An arginine projects from a helix at this site on a cyanobacterial N-acetylmannosaminyltransferase, offering a positive charge among leucine, tryptophan and tyrosine side chains. The starting design, a 94-residue minibinder, met it with a five-stranded sheet. All structures here were computed rather than measured, and every verdict on binding is a prediction from a modelled interface.

Target sequence: MSEAALLDSVLGLPVHLMDDYITWLRSRLEQGIGTHVITLNAEMTIQAEQHTALAHAIQQAELVIPDGAGIVLYMLLRGKRIQRCPGIELAELLLHNLGQTPNSSPVFFYGGSPGVAAKAAKTWQQRSPHLQIVGTEHGYLSPIESEKLAQTLQKLQPKLILVGLGVPRQELWITQNRHLCPQATWIGIGGSFDIWAGVKSRAPAWLGDNHLEWLYRLYQEPWRWRRMSALPKFAGKALVHRLTQI

Starting design: MEEIIYNEDSISLKRKSKDGNKEILISGFERDDGSGRYMIDVYFIENKKLKLFIQSKVFKDEKEGLKFMKKAAKKLFKEDDPEEVKKKFLKLLS

Co-folded model of the target and the binder:
Amino acid sequence: MSEAALLDSVLGLPVHLMDDYITWLRSRLEQGIGTHVITLNAEMTIQAEQHTALAHAIQQAELVIPDGAGIVLYMLLRGKRIQRCPGIELAELLLHNLGQTPNSSPVFFYGGSPGVAAKAAKTWQQRSPHLQIVGTEHGYLSPIESEKLAQTLQKLQPKLILVGLGVPRQELWITQNRHLCPQATWIGIGGSFDIWAGVKSRAPAWLGDNHLEWLYRLYQEPWRWRRMSALPKFAGKALVHRLTQI
Amino acid sequence: MEEIIYNEDSISLKRKSKDGNKEILISGFERDDGSGRYMIDVYFIENKKLKLFIQSKVFKDEKEGLKFMKKAAKKLFKEDDPEEVKKKFLKLLS
Repeated sequence: MSEAALLDSVLGLPVHLMDDYITWLRSRLEQGIGTHVITLNAEMTIQAEQHTALAHAIQQAELVIPDGAGIVLYMLLRGKRIQRCPGIELAELLLHNLGQTPNSSPVFFYGGSPGVAAKAAKTWQQRSPHLQIVGTEHGYLSPIESEKLAQTLQKLQPKLILVGLGVPRQELWITQNRHLCPQATWIGIGGSFDIWAGVKSRAPAWLGDNHLEWLYRLYQEPWRWRRMSALPKFAGKALVHRLTQI
Repeated sequence: MEEIIYNEDSISLKRKSKDGNKEILISGFERDDGSGRYMIDVYFIENKKLKLFIQSKVFKDEKEGLKFMKKAAKKLFKEDDPEEVKKKFLKLLS
């Protein structure tokens, strides 16, 4: 971990706090130091309790950022004010910076429903003509197609790989496949491809600033209503952890 | 030991070996596009490390996916070798 990082904990999982994530990541990307970036939120912490490989992946990741409003609230309940680091914004800054120079490092987009990553890539390519998005793939491949993707990545050797498969799939897929591109930066980005492709809109900043982003997500994806139990579980566990911490 | 795990976006069937060092997790979930299509992932974990992650073909709906998950659990949960789990899972998909 860099000298600027402060290691902290969310329900037994690491979180890395630093002032300038983008400078730290750009340095690693430029030096070809393999990096797994995990965007920690409340849902991920709850799933990690029941999924030991996910917990292990989080513990082994080189960078775990406080992506979700729930993480910020957890830290506030522990008496710490921290800045949220949204994974989509970090990824956008990386892509913007890569797009500023000719012969930029190759980028690969993997995830989303069929066609979504390709559309997101077109949007970025129009915005940043120097950006080298060398390939895209959707997240619902058959086993044979998955093997072909691995061969493609090994051949292309992208330096930045954005993975939008959702939790826990994206982190576990990265864990299984990061050896194919050992110098790459791998970032789980959830639904960011949908936003870049124009299929979904990002929550207004005031909702994120007021920790209401989850409500906007529910509004956009009403089929999730039946299964929303992670936030109450996280809140309860955060309170118990706060009360038992001595 | 076997258990069922309910998450926001998925239903999982889990089996741990007697010594607790090996786990098989079969996770079913709907595609995140409102289509109702269903996917199944199989994980093999040994000593907290991922040894296998393999995903299924697309199933028509949750009903078909859950039916397949029950069949997969019956075939896979007795295995302690990730290569045998992979082989049997691929055979079930064919």

In that model, the arginine, target R169, formed a salt bridge with binder D41. The binder's fifth strand ran past target A53, L172 and W173, and the loop after its third strand reached target Y140. A script chose the substitutions, all in the binder, and each candidate was built on the running best, initially the starting design.

In the presence of the loop substitutions D32I and K48D, predicted binding was greatly diminished. Binder D32 had made a backbone hydrogen bond to target Y140 and a salt bridge to R224, though it sat near the like charge of E221. Isoleucine only grazed target Y140 and W223. Binder D48 gained a hydrogen bond to target T52, which the lysine had merely brushed. A hydrophobic side chain may have suited the charged surroundings of position 32 poorly, but neither change was tested alone.

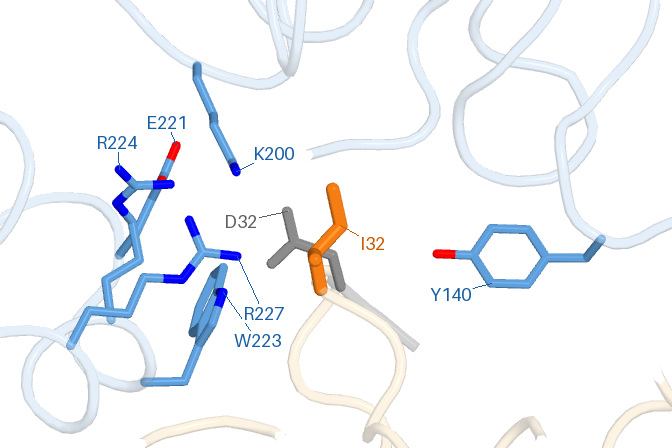
D32I near target Y140, E221, W223 and R224, with the old side chain gray, the new one orange and target residues blue. In every panel, a dashed line is a polar contact in that particular model; only those that persist from model to model count as bonds in the text.

The variant with L25I in the third strand and L50F in the fifth was expected to bind far less tightly than the running best. Binder L25 had rested against target H51, and binder L50 against target A53 and L172. The candidate could not be placed reliably on the target. Both substitutions kept a hydrophobic side chain but altered its shape, suggesting that at least one position needed a close fit.

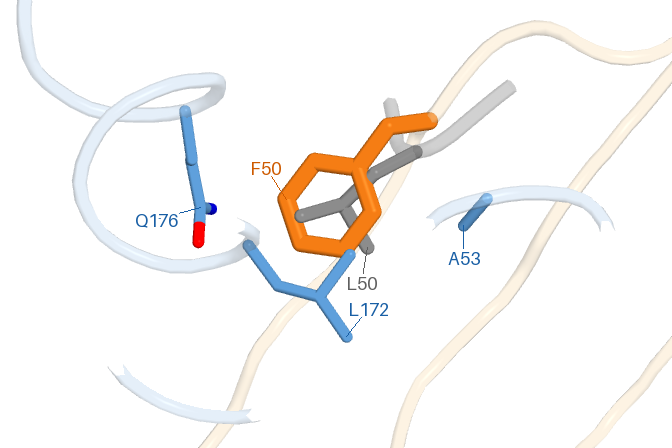
L50F with target A53, L172 and Q176.

When E8A in a loop and E62Q in the first helix were applied, modelled binding was essentially unchanged, and the starting design stayed in place. Alanine gave up the contacts of binder E8 with target R227 and M228, while position 62 had no lasting contact before or after. Those E8 contacts therefore seemed dispensable.

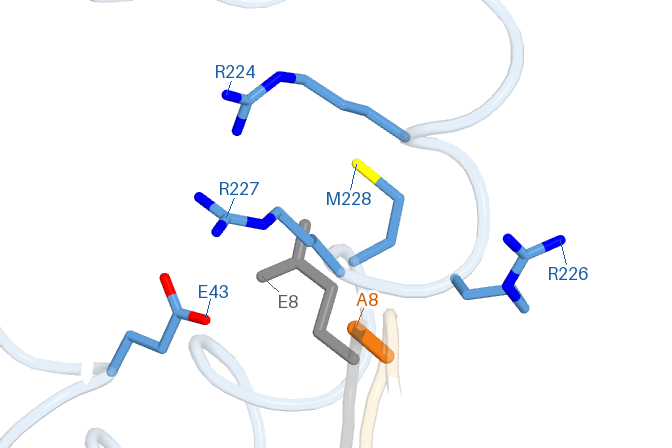
E8A with target E43, R226, R227 and M228.

With D32K and K48G in loops and F53M in the fifth strand, predicted binding was enhanced, and this candidate became the running best. Binder M53 kept the phenylalanine's contacts with target L172 and W173 and its backbone hydrogen bond to Q176, and also reached R169. A flexible methionine may have fitted this surface more closely than a rigid ring. Binder K32 retained the backbone bond to target Y140, shedding both the R224 salt bridge and the repulsion from E221. Losing that bridge was thus unlikely to be the whole explanation for the earlier D32I candidate. Binder G48 remained at the fringe, and the credit could not be divided.

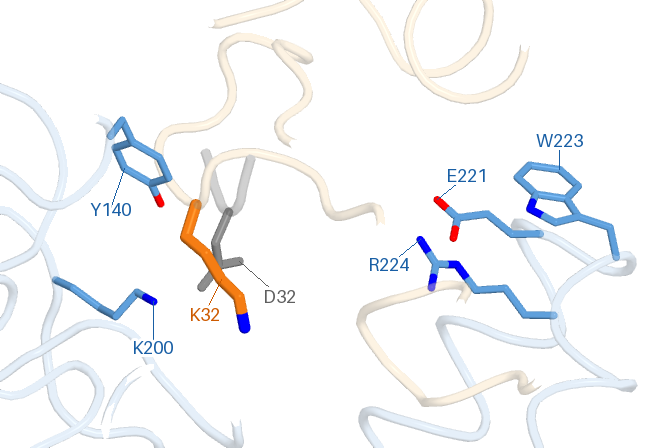
D32K with target Y140, E221 and R224.

The variant carrying L50T and, in the second helix, K86I was predicted to bind much more weakly, and no dependable bound arrangement emerged. Binder K86 had only skimmed target E147, whereas L50 had spanned target A53 and L172. Threonine, shorter and more polar, would cover that hydrophobic patch poorly, making it the likelier cause.

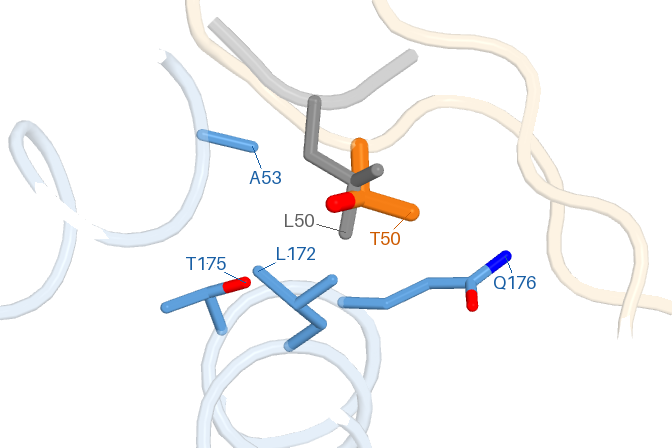
L50T with target A53, L172, T175 and Q176.

When E3Q, I45W and L50N were applied to the first, fourth and fifth strands, the computed interaction weakened sharply. Again the binder's position was uncertain. Binder E3 had been marginal to target Q50, but I45 and L50 had both leaned on target A53. Tryptophan may have crowded that spot, and asparagine would have put a polar amide against it. Aromatic, hydroxyl and amide replacements for L50 had now all accompanied large predicted losses, though never in isolation.

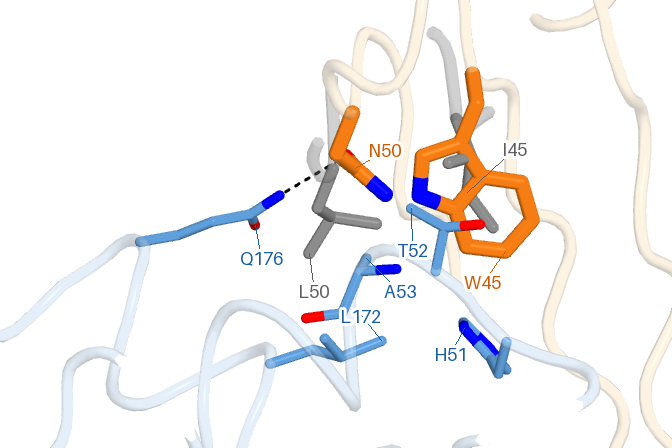
I45W and L50N with target H51, A53 and L172.

In the presence of M39F and Y43R in the fourth strand and L52A in the fifth, predicted binding fell steeply, leaving no trustworthy model of the complex. Binder M39 had lain against target Y140 and binder Y43 against L172, while L52 had hardly reached target Q176. Arginine at 43 would replace an aromatic face with a positive charge near target R169, a plausible penalty, although the other changes could have contributed.

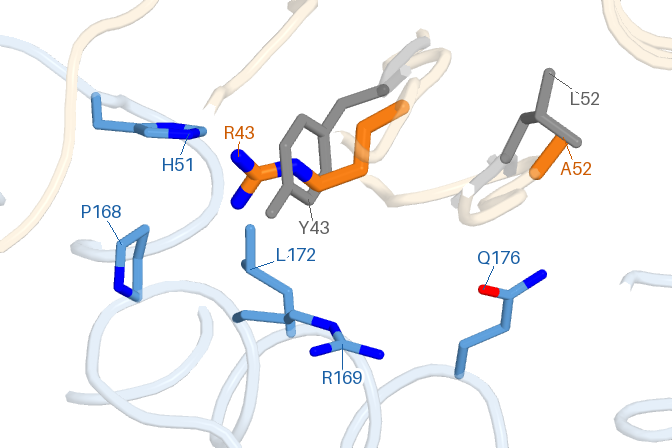
Y43R and L52A with target H51, R169, L172 and Q176.

The variant with E23A in the third strand and D41F in the fourth was expected to bind far less tightly, and it too lacked a convincing docked position. Binder E23 was by then only just in reach of target T52. Binder D41, however, had contacted target R169 and paired with its charge. Phenylalanine cannot make that salt bridge and needs more room, so it was the stronger suspect.

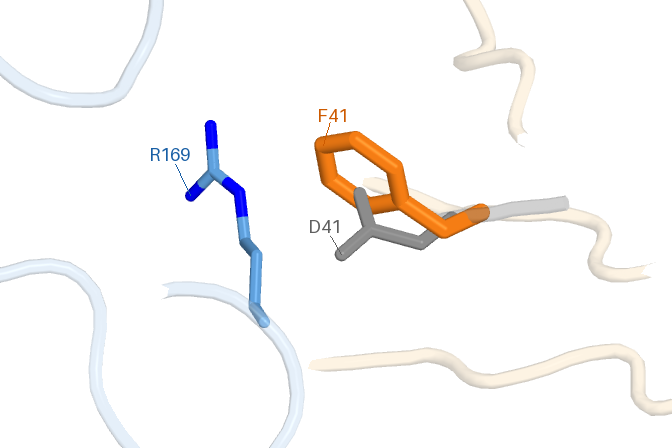
D41F with target R169.

When the loop substitutions R31P and K57R were applied, predicted binding strengthened, and both were carried forward. Binder R31 had touched target P114 and Y140, and proline kept only Y140. Binder R57 came lightly against target P143, where lysine had made no lasting contact. More happened nearby: binder D33 gained a hydrogen bond to target Y140, and R37 and V58 settled against it, while K32 lost its backbone bond. Proline restricts the backbone and may have reorganized the loop around the tyrosine, though its effect was not isolated.

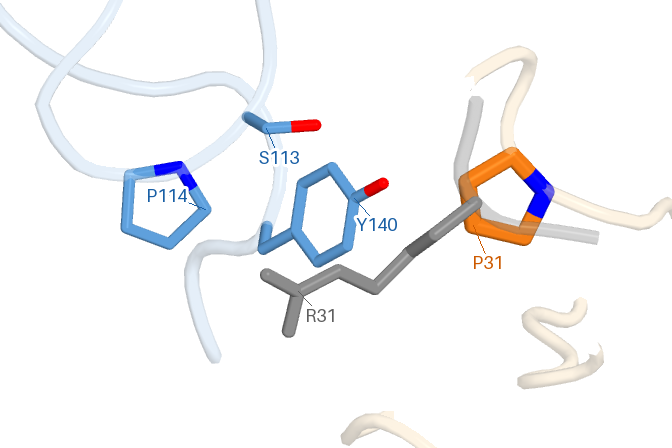
R31P with target S113, P114 and Y140.

With K14F in the second strand and G48N in a loop, modelled binding was greatly diminished. Binder K14 had donated a hydrogen bond to the backbone of target Q50, which a phenylalanine side chain cannot do, and F14 found no stable contact. Binder N48 stayed as peripheral as the glycine. Elsewhere, binder N7 left target Q47, and M53 lost its backbone bond to target Q176. The missing donor offered the simplest explanation, but glycine's backbone freedom may also have mattered.

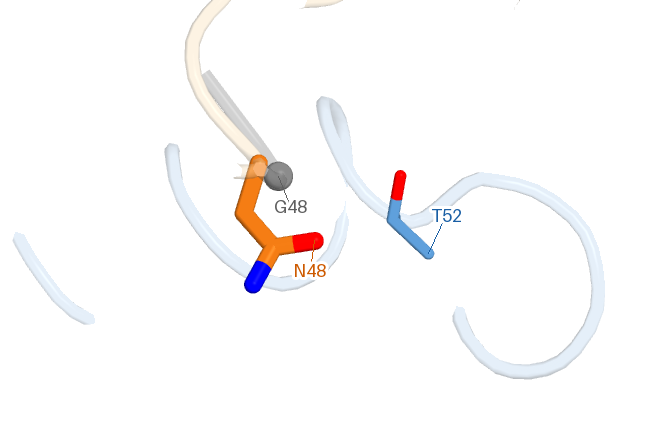
G48N with target T52.

The variant combining K14R with the loop substitution E79L was predicted to bind more tightly and became the running best. Arginine, another long hydrogen bond donor, preserved the bond to the backbone of target Q50, and position 79 stayed out of contact. Binder F29 gained target P168 and R37 gained P114, while the links from binder P31 and D33 to target Y140 faded. Binder D41 lost its close packing with target R169 but kept the salt bridge. These mixed changes did not clearly explain the gain.

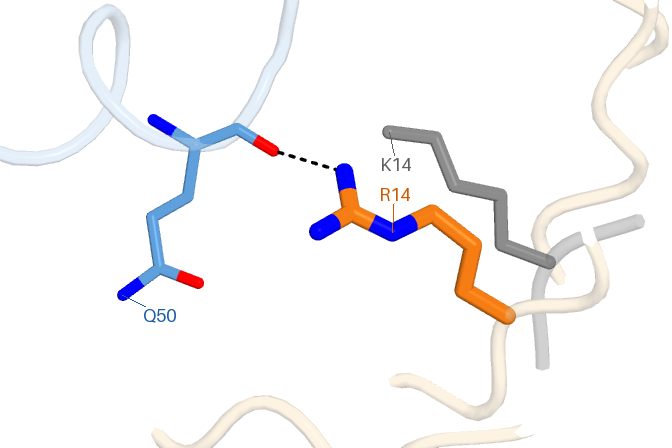
K14R with target Q50.

When I5T in the first strand and R37E in a loop were applied, the computed interaction weakened. Threonine lost the contact of binder I5 with target Q50. Binder R37 had hydrogen bonded to target S113 and lain along P114 and Y140, whereas the shorter, oppositely charged glutamate only brushed Y140. Binder D33 also lost its bond to target S113. New backbone-directed bonds from binder E8 to target R227 and M228 apparently did not compensate.

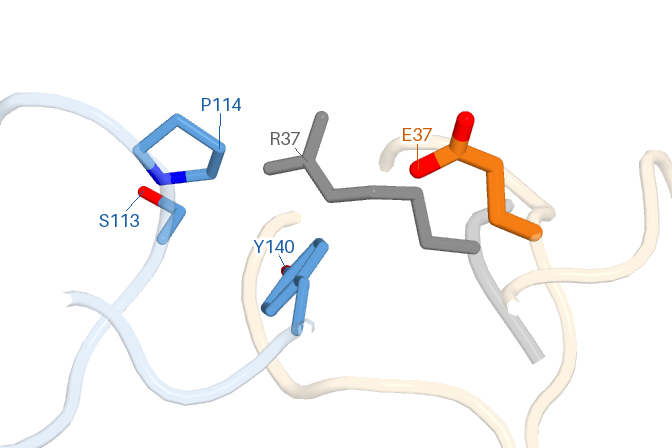
R37E with target S113, P114 and Y140.

In the presence of E8N and P31F in loops and L90W in the second helix, predicted binding dropped sharply. Each new side chain nevertheless found a partner. Binder N8 traded target S229 for a hydrogen bond to E43, F31 pressed on target Y140, and W90 added target I144 to the leucine's contact with P143. However, binder R37 came away from target P114 and Y140, and F29 moved from P168 to Y140. Replacing the proline may have disturbed the loop, but the contacts did not account for so large a loss.

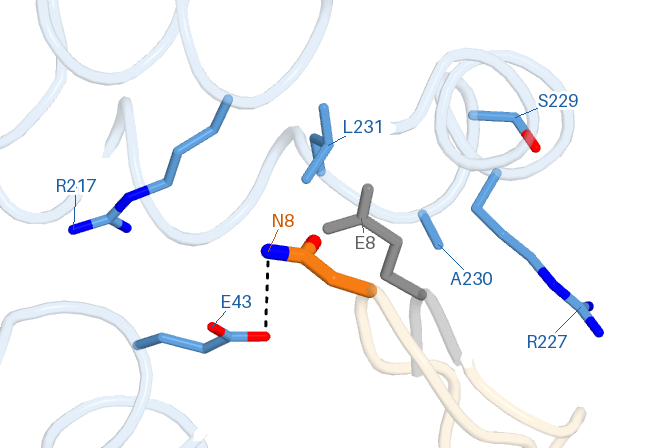
E8N with target E43, R227 and S229.

The variant with L52S in the fifth strand and V58F in a loop was expected to bind less tightly. Binder position 52 stayed marginal to target Q176, and F58 met target Y140 as valine had. Binder F29 and P31 also closed on that tyrosine, but F29 lost target P168, D33 lost S113 and R37 lost P114. The larger ring may have displaced its neighbours, or serine may have supported the strand less well.

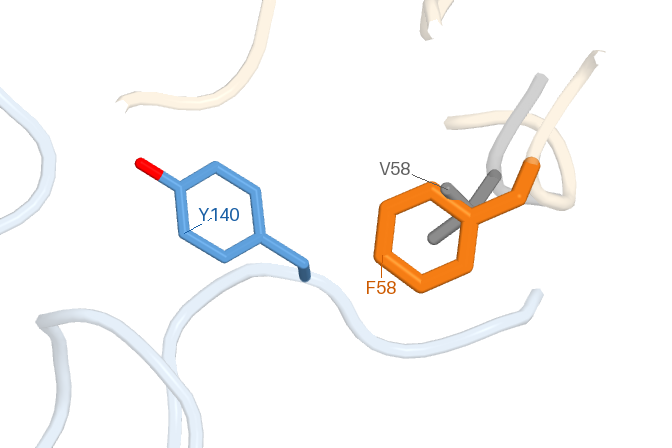
V58F with target Y140.

When Y43A in the fourth strand, K49Q in the fifth and E62P in the first helix were applied, predicted binding weakened, and the binder shifted on the target. Alanine could not reach target L172 as binder Y43 had. Binder Q49 preserved the contact with target H56, while proline removed a salt bridge that binder E62 had by then formed with target R227. Binder L50 also lost target A53, and M53 lost W173. As with Y43R, the result fitted a need for the tyrosine's broad face, without isolating it.

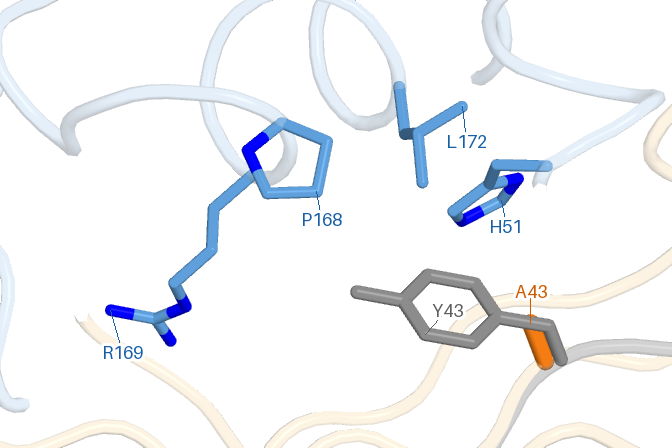
Y43A with target H51, P168, R169 and L172.

With F29W in the third strand, Q55I in the fifth and K86Y in the second helix, modelled binding was diminished. Binder W29 kept target R169 but lost P168. Binder Q55 had hydrogen bonded to the backbone of target L141, whereas isoleucine made only glancing contacts in that pocket. Binder Y86 gained a hydrogen bond to target E147, and D33 regained one to Y140. These additions seemingly did not offset the lost fit at 29 or the lost bond at 55.

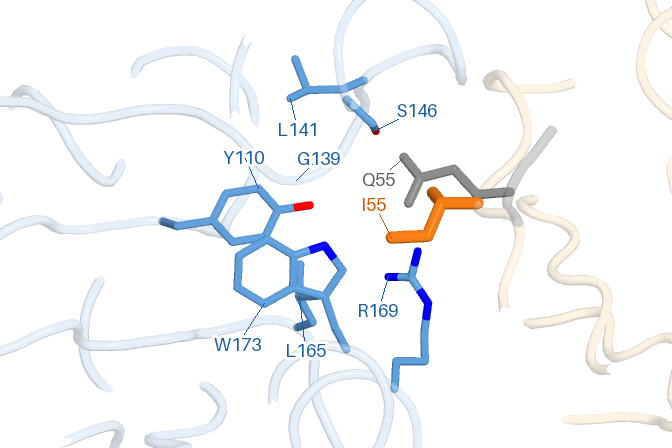
Q55I with target Y110, L141, R169 and W173.

The best design overall carried K14R, R31P, D32K, K48G, F53M, K57R and E79L. It was predicted to bind far better than the starting design, with a confidently modelled interface.

Final design: MEEIIYNEDSISLRRKSKDGNKEILISGFEPKDGSGRYMIDVYFIENGKLKLMIQSRVFKDEKEGLKFMKKAAKKLFKLDDPEEVKKKFLKLLS

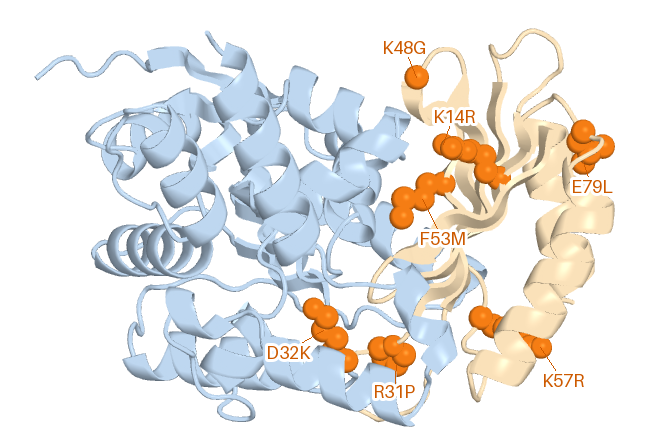
The final complex, with the target pale blue, the binder pale orange and side chains that differ from the start shown as orange spheres.

The predictions favored a hydrophobic core over target A53, L172 and W173, supplied by binder I45, L50, Y43 and M53. Beside it, they favored a small acid at binder 41 for target R169 and phenylalanine at 29 against target P168. Hydrogen bond donors suited the target's backbone: arginine or lysine at binder 14 for Q50, and glutamine at 55 for L141. Around target Y140, the preferred set was binder P31, M39 and V58, with R37 also reaching target S113 and P114. Because every candidate combined substitutions, these preferences remain inferences. The predictions argued against reshaping L50 or making it polar, removing the ring at 43, replacing those polar partners with hydrophobic residues, reversing the charge at 37, or adding larger aromatic side chains around target Y140.